Designing a minibinder for a Spongiactinospora calmodulin-binding protein

A protein surface made mostly of loops, with charged and nonpolar side chains close together, poses a chemical problem. Covering nonpolar atoms is generally favorable, but any polar group that loses its water needs a new partner. The site on this target, a calmodulin-binding protein from Spongiactinospora, is such a surface. The binder is a three-helix protein of 67 residues.

Target sequence: MRRIAGRAGAALAAVVLAGTLAPPAQAEVKAYFEFEYPPNAGKWVIKLVEPAKIQHARDLLSGATNADPHVKGWIVKVRAPHNDKWSWHYDPHSITFIARGSRSCDAPPAEVERRLAEVGDTFLPGRIWCPRRSRILREVR

Starting binder sequence: QDVEDAYDEMTSFLRRALRRRGALSEAEVRRRFRRYYRRYARAARRHGYPLRMTEDETYDGLAATAR

A model of the two together, with the target as the first chain:
């Protein structure tokens, strides 16, 4: 007897018609990625809210691309749940992938934390942070 | 509700409210923000996530980047 013969009755027309009910309820696009500042200068999590940037982060992780491996964006001086190790996080709408950051916006995350009061004034003008050694590690939940 | 989702709703509200110049007074924006912050705080409590900033500190930090 064939293993697949038992399923024909279960494919009632009602099940086929139910396939027309698209469940588009999950319209919010977001994903989270952990980065590090090698060799041992700290790790942080970014939130991406644009499909193209989410795909780029996944392509970096899979090795599908090596282009623009570093991040740049604005520091928000609020502790966010996704980055709760630090007293700050990137504004998700400001994040871009870049080939190389400038020295004027480069710092390890621990320095950003130590000098948070100076960020946007005498340190990291415009609150722009572009860690030149940043490296994507993994997608997180 | 997930802590991150509540945080996102709160920040999205404030981003929209501060970008619409003249639509609401600052007092009204703060009053509405308080409702979002309370939802976030309830979610945080349910999940054991300690809030390290007050409502006012959170508002001020977010508002500074919204211009």
């Amino acid at each position: 007897m064939r293993r697949i013969a038992g399923r024909a009755g279960a494919a009632l027309a009602a099940v086929v018609l139910a396939g027309t009910l698209a469940p588009p309820a999950q319209a919010e696009v977001k994903a989270y990625f952990e980065f590090e500042y090698p060799p041992n200068a700290g790790k942080w999590v970014i939130k991406l809210v644009e499909p193209a940037k989410i795909q780029h982060a996944r392509d970096l992780l899979s090795g599908a691309t090596n282009a623009d491996p570093h991040v740049k964006g604005w520091i928000v001086k609020v502790r966010a749940p996704h980055n709760d190790k630090w007293s700050w996080h990137y504004d998700p709408h400001s994040i871009t992938f870049i080939a190389r950051g400038s020295r004027s916006c480069d710092a390890p995350p621990a320095e950003v934390e130590r000098r948070l009061a100076e960020v946007g004034d005498t340190f990291l003008p415009g609150r722009i942070w572009c860690p030149r050694r940043s490296r994507i590690l993994r997608e997180v939940r | 509700q997930d802590v991150e989702d509540a945080y996102d709703e709160m920040t999205s509200f404030l981003r929209r409210a501060l970008r619409r110049r003249g639509a609401l007074s600052e007092a009204e924006v703060r009053r509405r923000f308080r409702r979002y912050y309370r939802r976030y705080a309830r979610a945080a409590r349910r999940h054991g996530y300690p809030l390290r900033m007050t409502e006012d500190e959170t508002y001020d930090g977010l508002a500074a980047t919204a211009r």

All structures and binding outcomes here are computed predictions, with no affinity measurements behind them. Each step mutates the baseline, meaning the best design so far. Mutated residues always belong to the binder, and target residues are identified as such.

1. What does changing Glu4 to Gln, in helix 1, do? Prediction: The modelled interaction is about as strong as before. Glu4 only grazes target Tyr32, Pro81, His82 and Arg141. Gln4 rests against target Tyr32 and His82, hydrogen bonding to the tyrosine and to the histidine's backbone, while binder Arg15 gains a hydrogen bond to target His93. These bonds may merely replace bonds to water. The starting design remains the baseline.

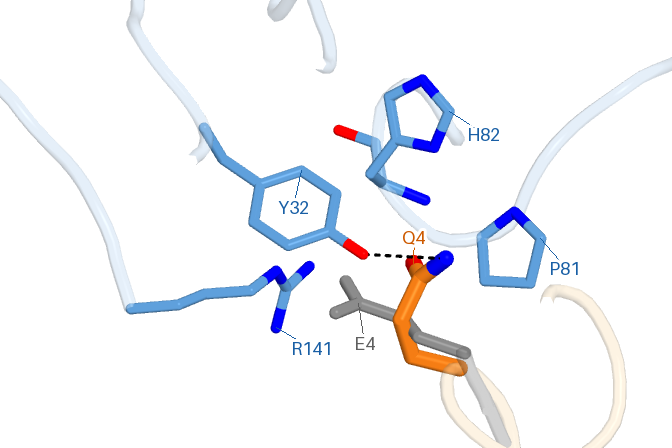
Glu4 to Gln beside target Tyr32, Pro81, His82 and Arg141, with the old side chain gray, the new one orange and target residues blue. Here and below, any dashes link polar atoms that lie close in one sampled model; the description keeps to bonds found in a majority of the models.

2. How does the binder fare with Asp2 to Thr and Tyr7 to Phe? Prediction: It outperforms the baseline in silico. Position 2, in the opening loop, has no lasting target contact in either form. In helix 1, Phe7 lies against target Val78, Ala80, Pro81 and His89 as Tyr7 does, but without the hydrogen bond to His89. Binder Glu4 also gains hydrogen bonds to target Tyr32 and His82. A ring without a hydroxyl plausibly suits this largely nonpolar patch, though neither mutation is tested alone. Both carry forward.

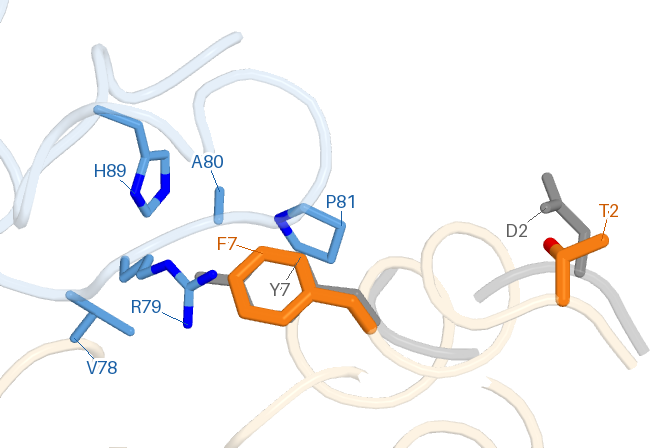
Tyr7 to Phe and Asp2 to Thr, with target Val78, Ala80, Pro81 and His89.

3. What follows from Asp8 to Ala in helix 1? Prediction: Computed binding is essentially unchanged. Asp8 forms salt bridges with target Lys30 and Lys47 and a hydrogen bond with Tyr32, whereas Ala8 only brushes Lys47. The charge pairs may earn little more than it costs to strip their water. The baseline keeps Asp8.

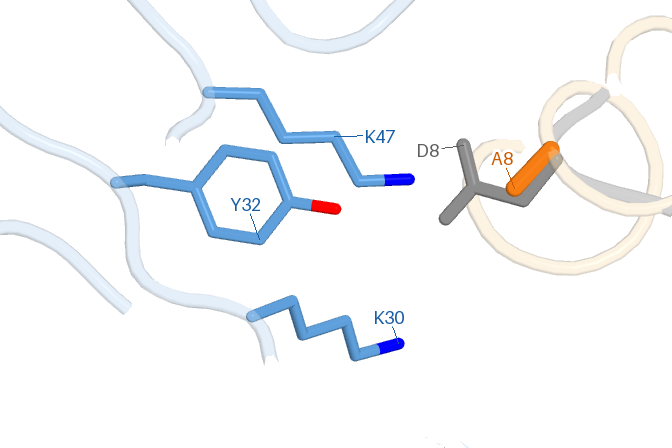
Asp8 to Ala, with target Lys30, Tyr32 and Lys47.

4. What happens with Glu4 to Ser and Phe7 to Met? Prediction: The variant is expected to bind far more weakly. In the baseline, Glu4 hydrogen bonds to target Tyr32 and His82, and Phe7 covers the patch around target Pro81. The variant cannot be placed reliably, so its contacts are unknown. Flexible methionine may be a poor substitute for a flat ring, but the mutations cannot be judged separately. Neither is kept.

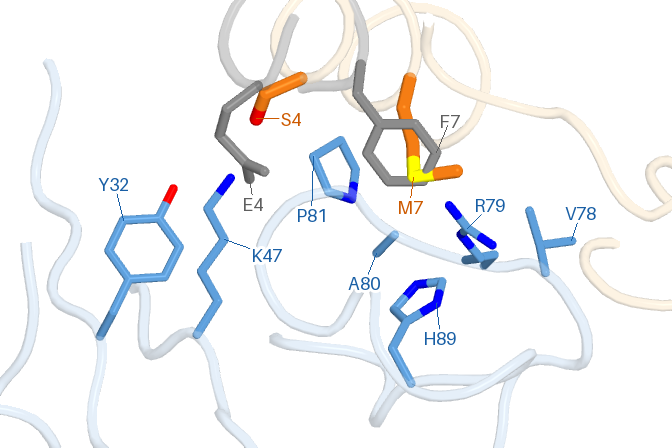
Phe7 to Met and Glu4 to Ser, with target Tyr32, Val78, Pro81 and His89.

5. How do Leu62 to Val and Thr65 to Val, in helix 3, affect binding? Prediction: The modelled interaction gets weaker. Leu62 sits against target Val78, while the shorter Val62 scarcely reaches Val76 or Val78. Val65 retains the threonine's contact with target Val76 but not with Arg127. Elsewhere, binder Arg15 pairs with target Asp91, binder Met53 meets target Arg79, and binder Asp8 loses its hydrogen bond to target Tyr32. Looser packing along helix 3 is a plausible cause, and the baseline stands.

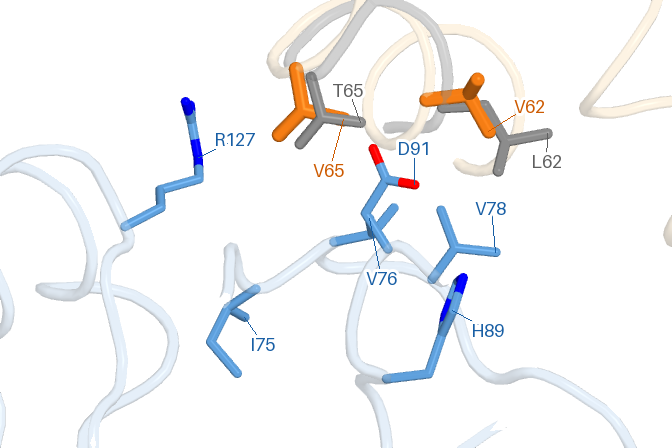
Thr65 to Val and Leu62 to Val, with target Val76, Val78 and Arg127.

6. What is the effect of Pro50 to Asp with Thr65 to Ala? Prediction: The variant roughly matches the baseline in silico. Loop position 50 hydrogen bonds to target Arg79 through its backbone, which either residue can supply. Ala65 still touches target Val76 but gives up Arg127, suggesting that this contact is dispensable. Neither mutation is adopted.

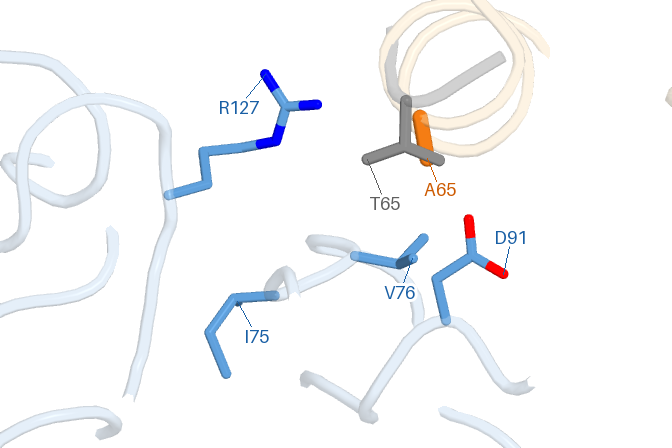
Thr65 to Ala, with target Ile75, Val76, Asp91 and Arg127.

7. What comes of combining Glu4 to Asn, Phe7 to Met and Arg15 to Ser? Prediction: The variant underperforms in silico by a wide margin. The original helix 1 residues meet the target around Tyr32, Pro81 and His93, respectively, and no dependable bound arrangement emerges for their replacements. Met7 is shared with step 4, which casts suspicion on it without isolating it. All are discarded.

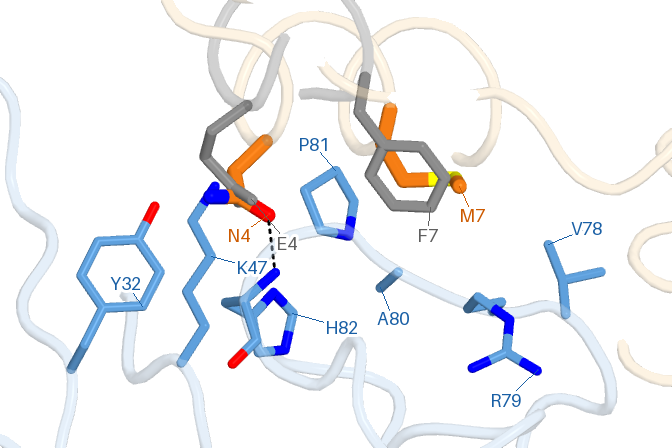
Glu4 to Asn and Phe7 to Met, with target Tyr32, Val78, Pro81 and His82.

8. How does Glu4 to Thr compare with the baseline? Prediction: Modelled binding holds about level. Thr4 leans on target Tyr32 but lacks the glutamate's hydrogen bonds to Tyr32 and His82 and its packing against Pro81 and His82. Binder Asp8 adds contact with target Lys47. Hydrogen bonding from position 4 therefore seems to contribute little. Glu4 stays in the baseline.

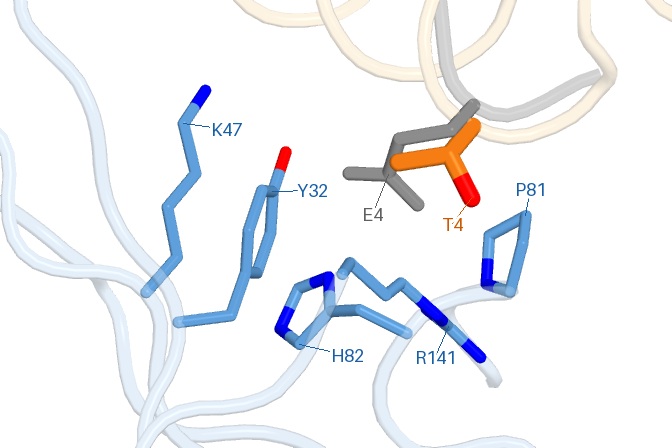
Glu4 to Thr, with target Tyr32, Pro81 and His82.

9. What do Arg15 to Leu, Tyr49 to Gln and Gly61 to Trp do together? Prediction: The modelled interaction gets much weaker. In the baseline, Arg15 touches target His93, loop residue Tyr49 lies against target Arg79, Pro81 and Asp84, and Gly61 in helix 3 skims target Val76 and Val78. The variant's placement is too uncertain to give contacts. Lost packing or crowding by the tryptophan could be responsible, and none of the mutations is retained.

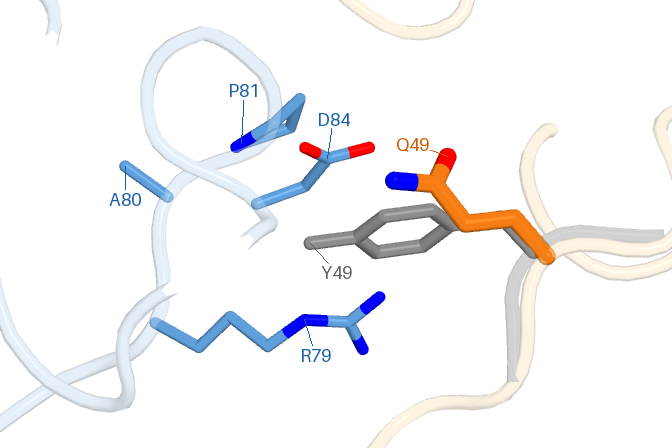
Tyr49 to Gln, laid onto the earlier design's pose, with target Arg79, Pro81 and Asp84.

10. What does Leu62 to Ile do? Prediction: The design is expected to bind far more weakly. Leucine's packing against target Val78 gives way to glancing contact with Val76 and Val78, and binder Arg15 leaves target His93. Isoleucine, like valine, branches next to the backbone, so shape and reach appear to matter here. The contacts do not explain why the loss exceeds that in step 5. The baseline is unchanged.

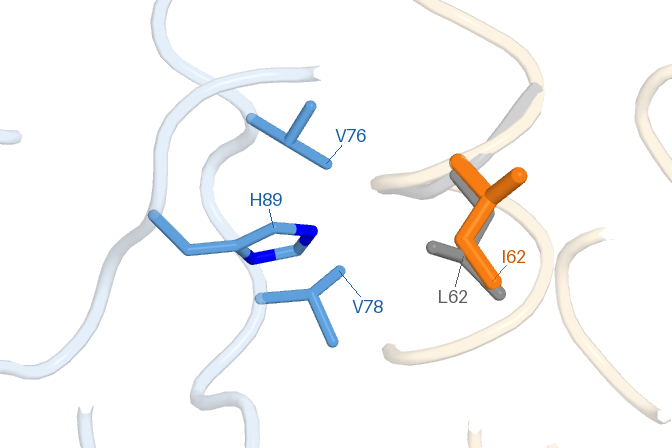
Leu62 to Ile, with target Val76, Val78 and His89.

11. How does the interface respond to Phe7 to Gln? Prediction: The variant greatly underperforms in silico. Phe7 spans target Val78, Ala80, Pro81 and His89, while Gln7 rests only on Ala80 and hydrogen bonds to the Arg79 backbone. Binder Glu4 trades its hydrogen bonds to target Tyr32 and the His82 backbone for a salt bridge with Lys47. Binder Arg15 pairs with target Asp91, and binder Asp8 parts from target Lys30. The new polar contacts apparently cannot replace the ring's nonpolar coverage, so Phe7 stays.

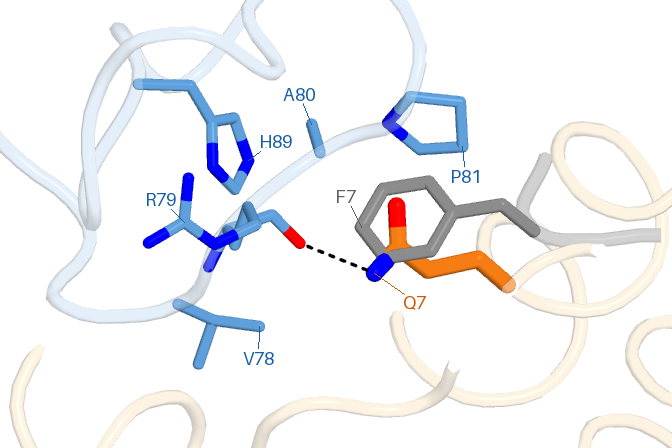
Phe7 to Gln, with target Val78, Arg79, Ala80, Pro81 and His89.

12. What results from Thr58 to Asn, Leu62 to Phe and Thr65 to Ser, all in helix 3? Prediction: This design is predicted to bind more tightly. Position 58 hardly meets target Val78 in either form. Phe62 extends the leucine's contact with target Val78 to Val76 and His89. Ser65 stays against target Val76 and exchanges packing on Arg127 for a backbone hydrogen bond to it. Binder Met53 gains contact with target Arg79, while binder Phe7 loses target His89. The broader ring at position 62 is a plausible contributor, although it is not tested alone. All three mutations enter the baseline.

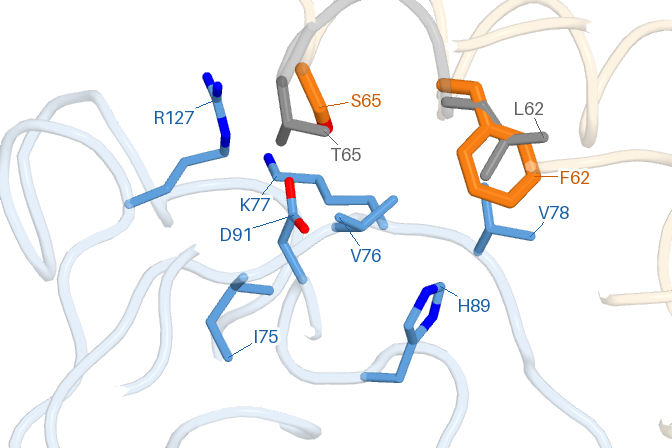
Thr65 to Ser and Leu62 to Phe, with target Val76, Val78, His89 and Arg127.

13. What is the effect of Glu4 to Trp? Prediction: The modelled interaction gets stronger. Trp4 gives up the glutamate's hydrogen bonds to target Tyr32 and His82 but still lies against those residues, and it also covers Pro81 and Arg141. Binder Asp8 adds packing against target Lys47. Since Gln and Thr make little difference here, the gain probably comes from the large indole face, which suits neighboring rings and arginine. Trp4 carries forward.

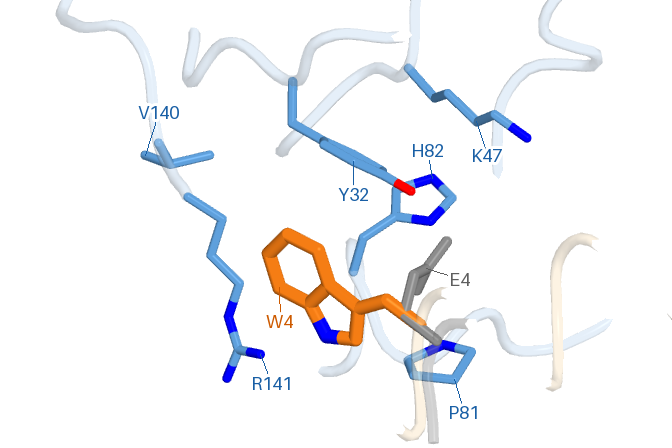
Glu4 to Trp, with target Tyr32, Pro81, His82 and Arg141.

14. How does the binder fare with Phe7 to Leu, Asp8 to Thr and Tyr49 to Phe? Prediction: Computed binding is far weaker. In the baseline, Phe7 covers target Val78, Ala80 and Pro81, Asp8 engages target Lys30, Tyr32 and Lys47, and Tyr49 touches target Pro81 and hydrogen bonds to Asp84. The variant has no trustworthy bound structure. Losing the ring at position 7 would fit step 11, but the other mutations may contribute. The baseline stands.

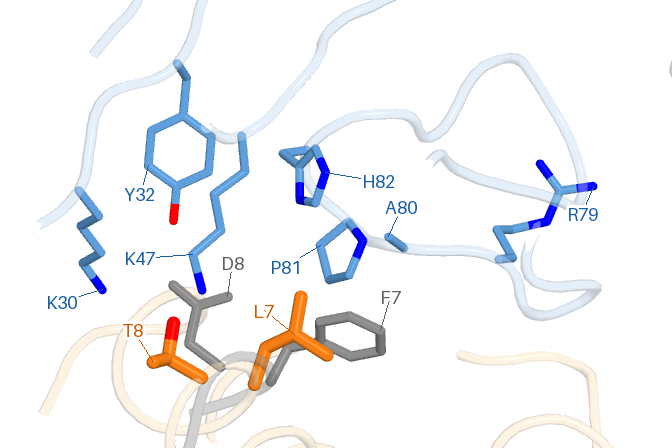
Phe7 to Leu and Asp8 to Thr, laid onto the earlier design's pose, with target Lys30, Tyr32, Lys47 and Pro81.

15. What follows from Tyr49 to Lys? Prediction: The two designs perform about equally in silico. Lys49 makes no persistent target contact, giving up the tyrosine's hold on target Pro81 and Asp84. Binder Arg52 gains a hydrogen bond to the target Asp84 backbone and binder Met53 reaches target Ser87, while binder Phe7 loses target Val78. The neighboring loop residues may be compensating. Tyr49 is retained.

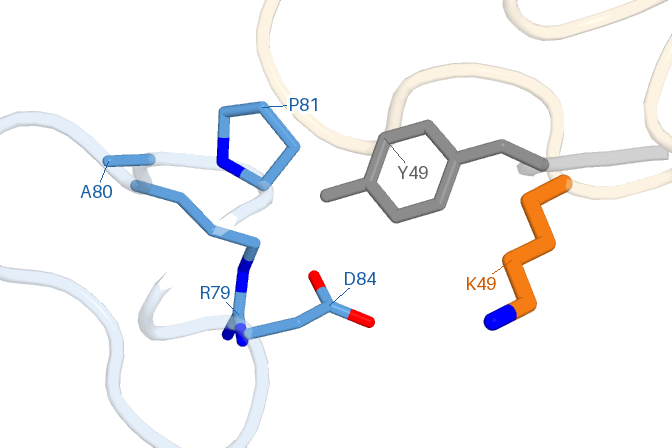
Tyr49 to Lys, with target Arg79, Ala80, Pro81 and Asp84.

16. What happens with Asp5 to Ser in helix 1? Prediction: Expected binding stays about the same. The salt bridge from Asp5 to target Lys30 becomes a faint touch from serine. As in step 3, pairing with this lysine appears to add little. The baseline keeps Asp5.

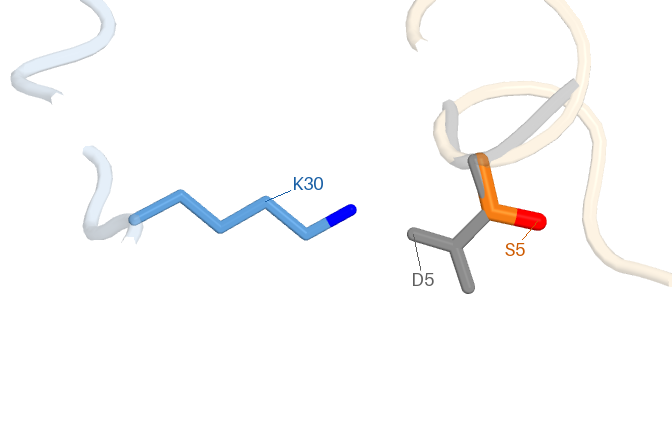
Asp5 to Ser, with target Lys30.

17. What do Asp8 to Glu and Ala64 to Phe do together? Prediction: The modelled interaction weakens sharply. The longer Glu8 keeps the salt bridge and packing with target Lys47 but loses Lys30 and Tyr32. In helix 3, Ala64 only grazes target Arg127, whereas Phe64 lies against target Lys77, whose backbone gains a hydrogen bond from binder Ser65. Because Ala8 is tolerated in step 3, the lost contacts do not readily explain the drop. Added bulk at either position may be the cause, and both mutations are dropped.

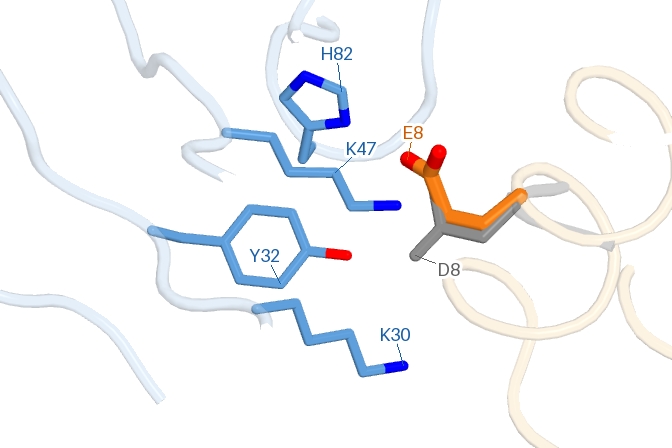
Asp8 to Glu, with target Lys30, Tyr32, Lys47 and His82.

18. How does Met53 to Lys, in the loop before helix 3, affect binding? Prediction: The variant underperforms the baseline in silico. Met53 nestles against target Val78 and Arg79, while Lys53 finds no stable partner on the target. Binder Phe7 also loses target Val78, although binder Ser65 gains a hydrogen bond to the target Lys77 backbone. A positive charge is probably ill suited to a spot beside valine and arginine. Met53 stays.

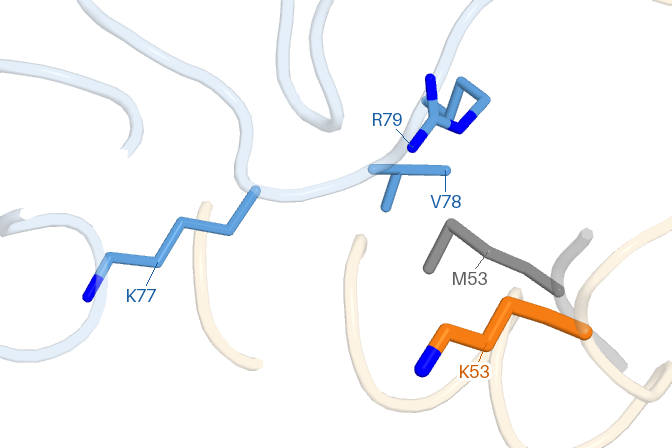
Met53 to Lys, with target Lys77, Val78 and Arg79.

The best design is the baseline set in step 13. It carries Asp2 to Thr, Glu4 to Trp, Tyr7 to Phe, Thr58 to Asn, Leu62 to Phe and Thr65 to Ser. It far outperforms the starting design in silico, and its interface is modelled with confidence.

Final binder sequence: QTVWDAFDEMTSFLRRALRRRGALSEAEVRRRFRRYYRRYARAARRHGYPLRMTEDENYDGFAASAR

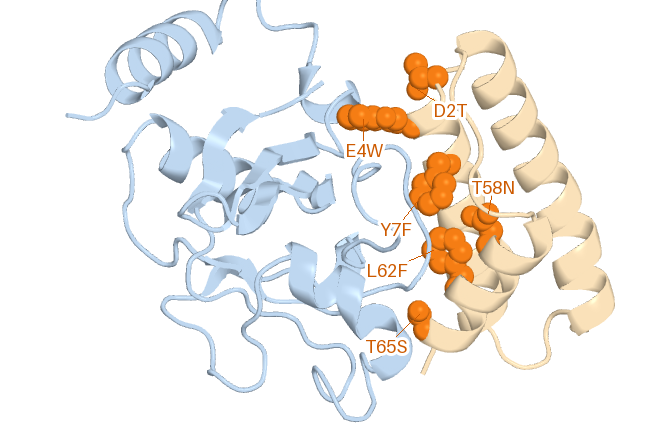
The whole final complex, with the target pale blue, the binder pale orange and the side chains that differ from the start as orange spheres.

For this target, the predictions favor broad aromatic and nonpolar contact at binder positions 4, 7, 53 and 62. They favor Trp4 against target Tyr32, Pro81, His82 and Arg141, Phe7 over target Val78, Ala80 and Pro81, and Met53 beside target Val78 and Arg79. Position 62 appears to need a nonpolar side chain that reaches target Val78. Leucine serves, and phenylalanine, favored in combination with Asn58 and Ser65, also covers target Val76 and His89.

Polar contacts look more negotiable, since Ser5, Ala8, Lys49, or Asp50 with Ala65 each leave predicted binding about level. The predictions argue against Gln7, Ile62, Lys53 and the pairing of Glu8 with Phe64. Met7, Leu7, Val62 and the set of Leu15, Gln49 and Trp61 also warrant caution, though they appear only in combined mutations. Overall, the models favor preserving close nonpolar packing over adding hydrogen bonds or salt bridges.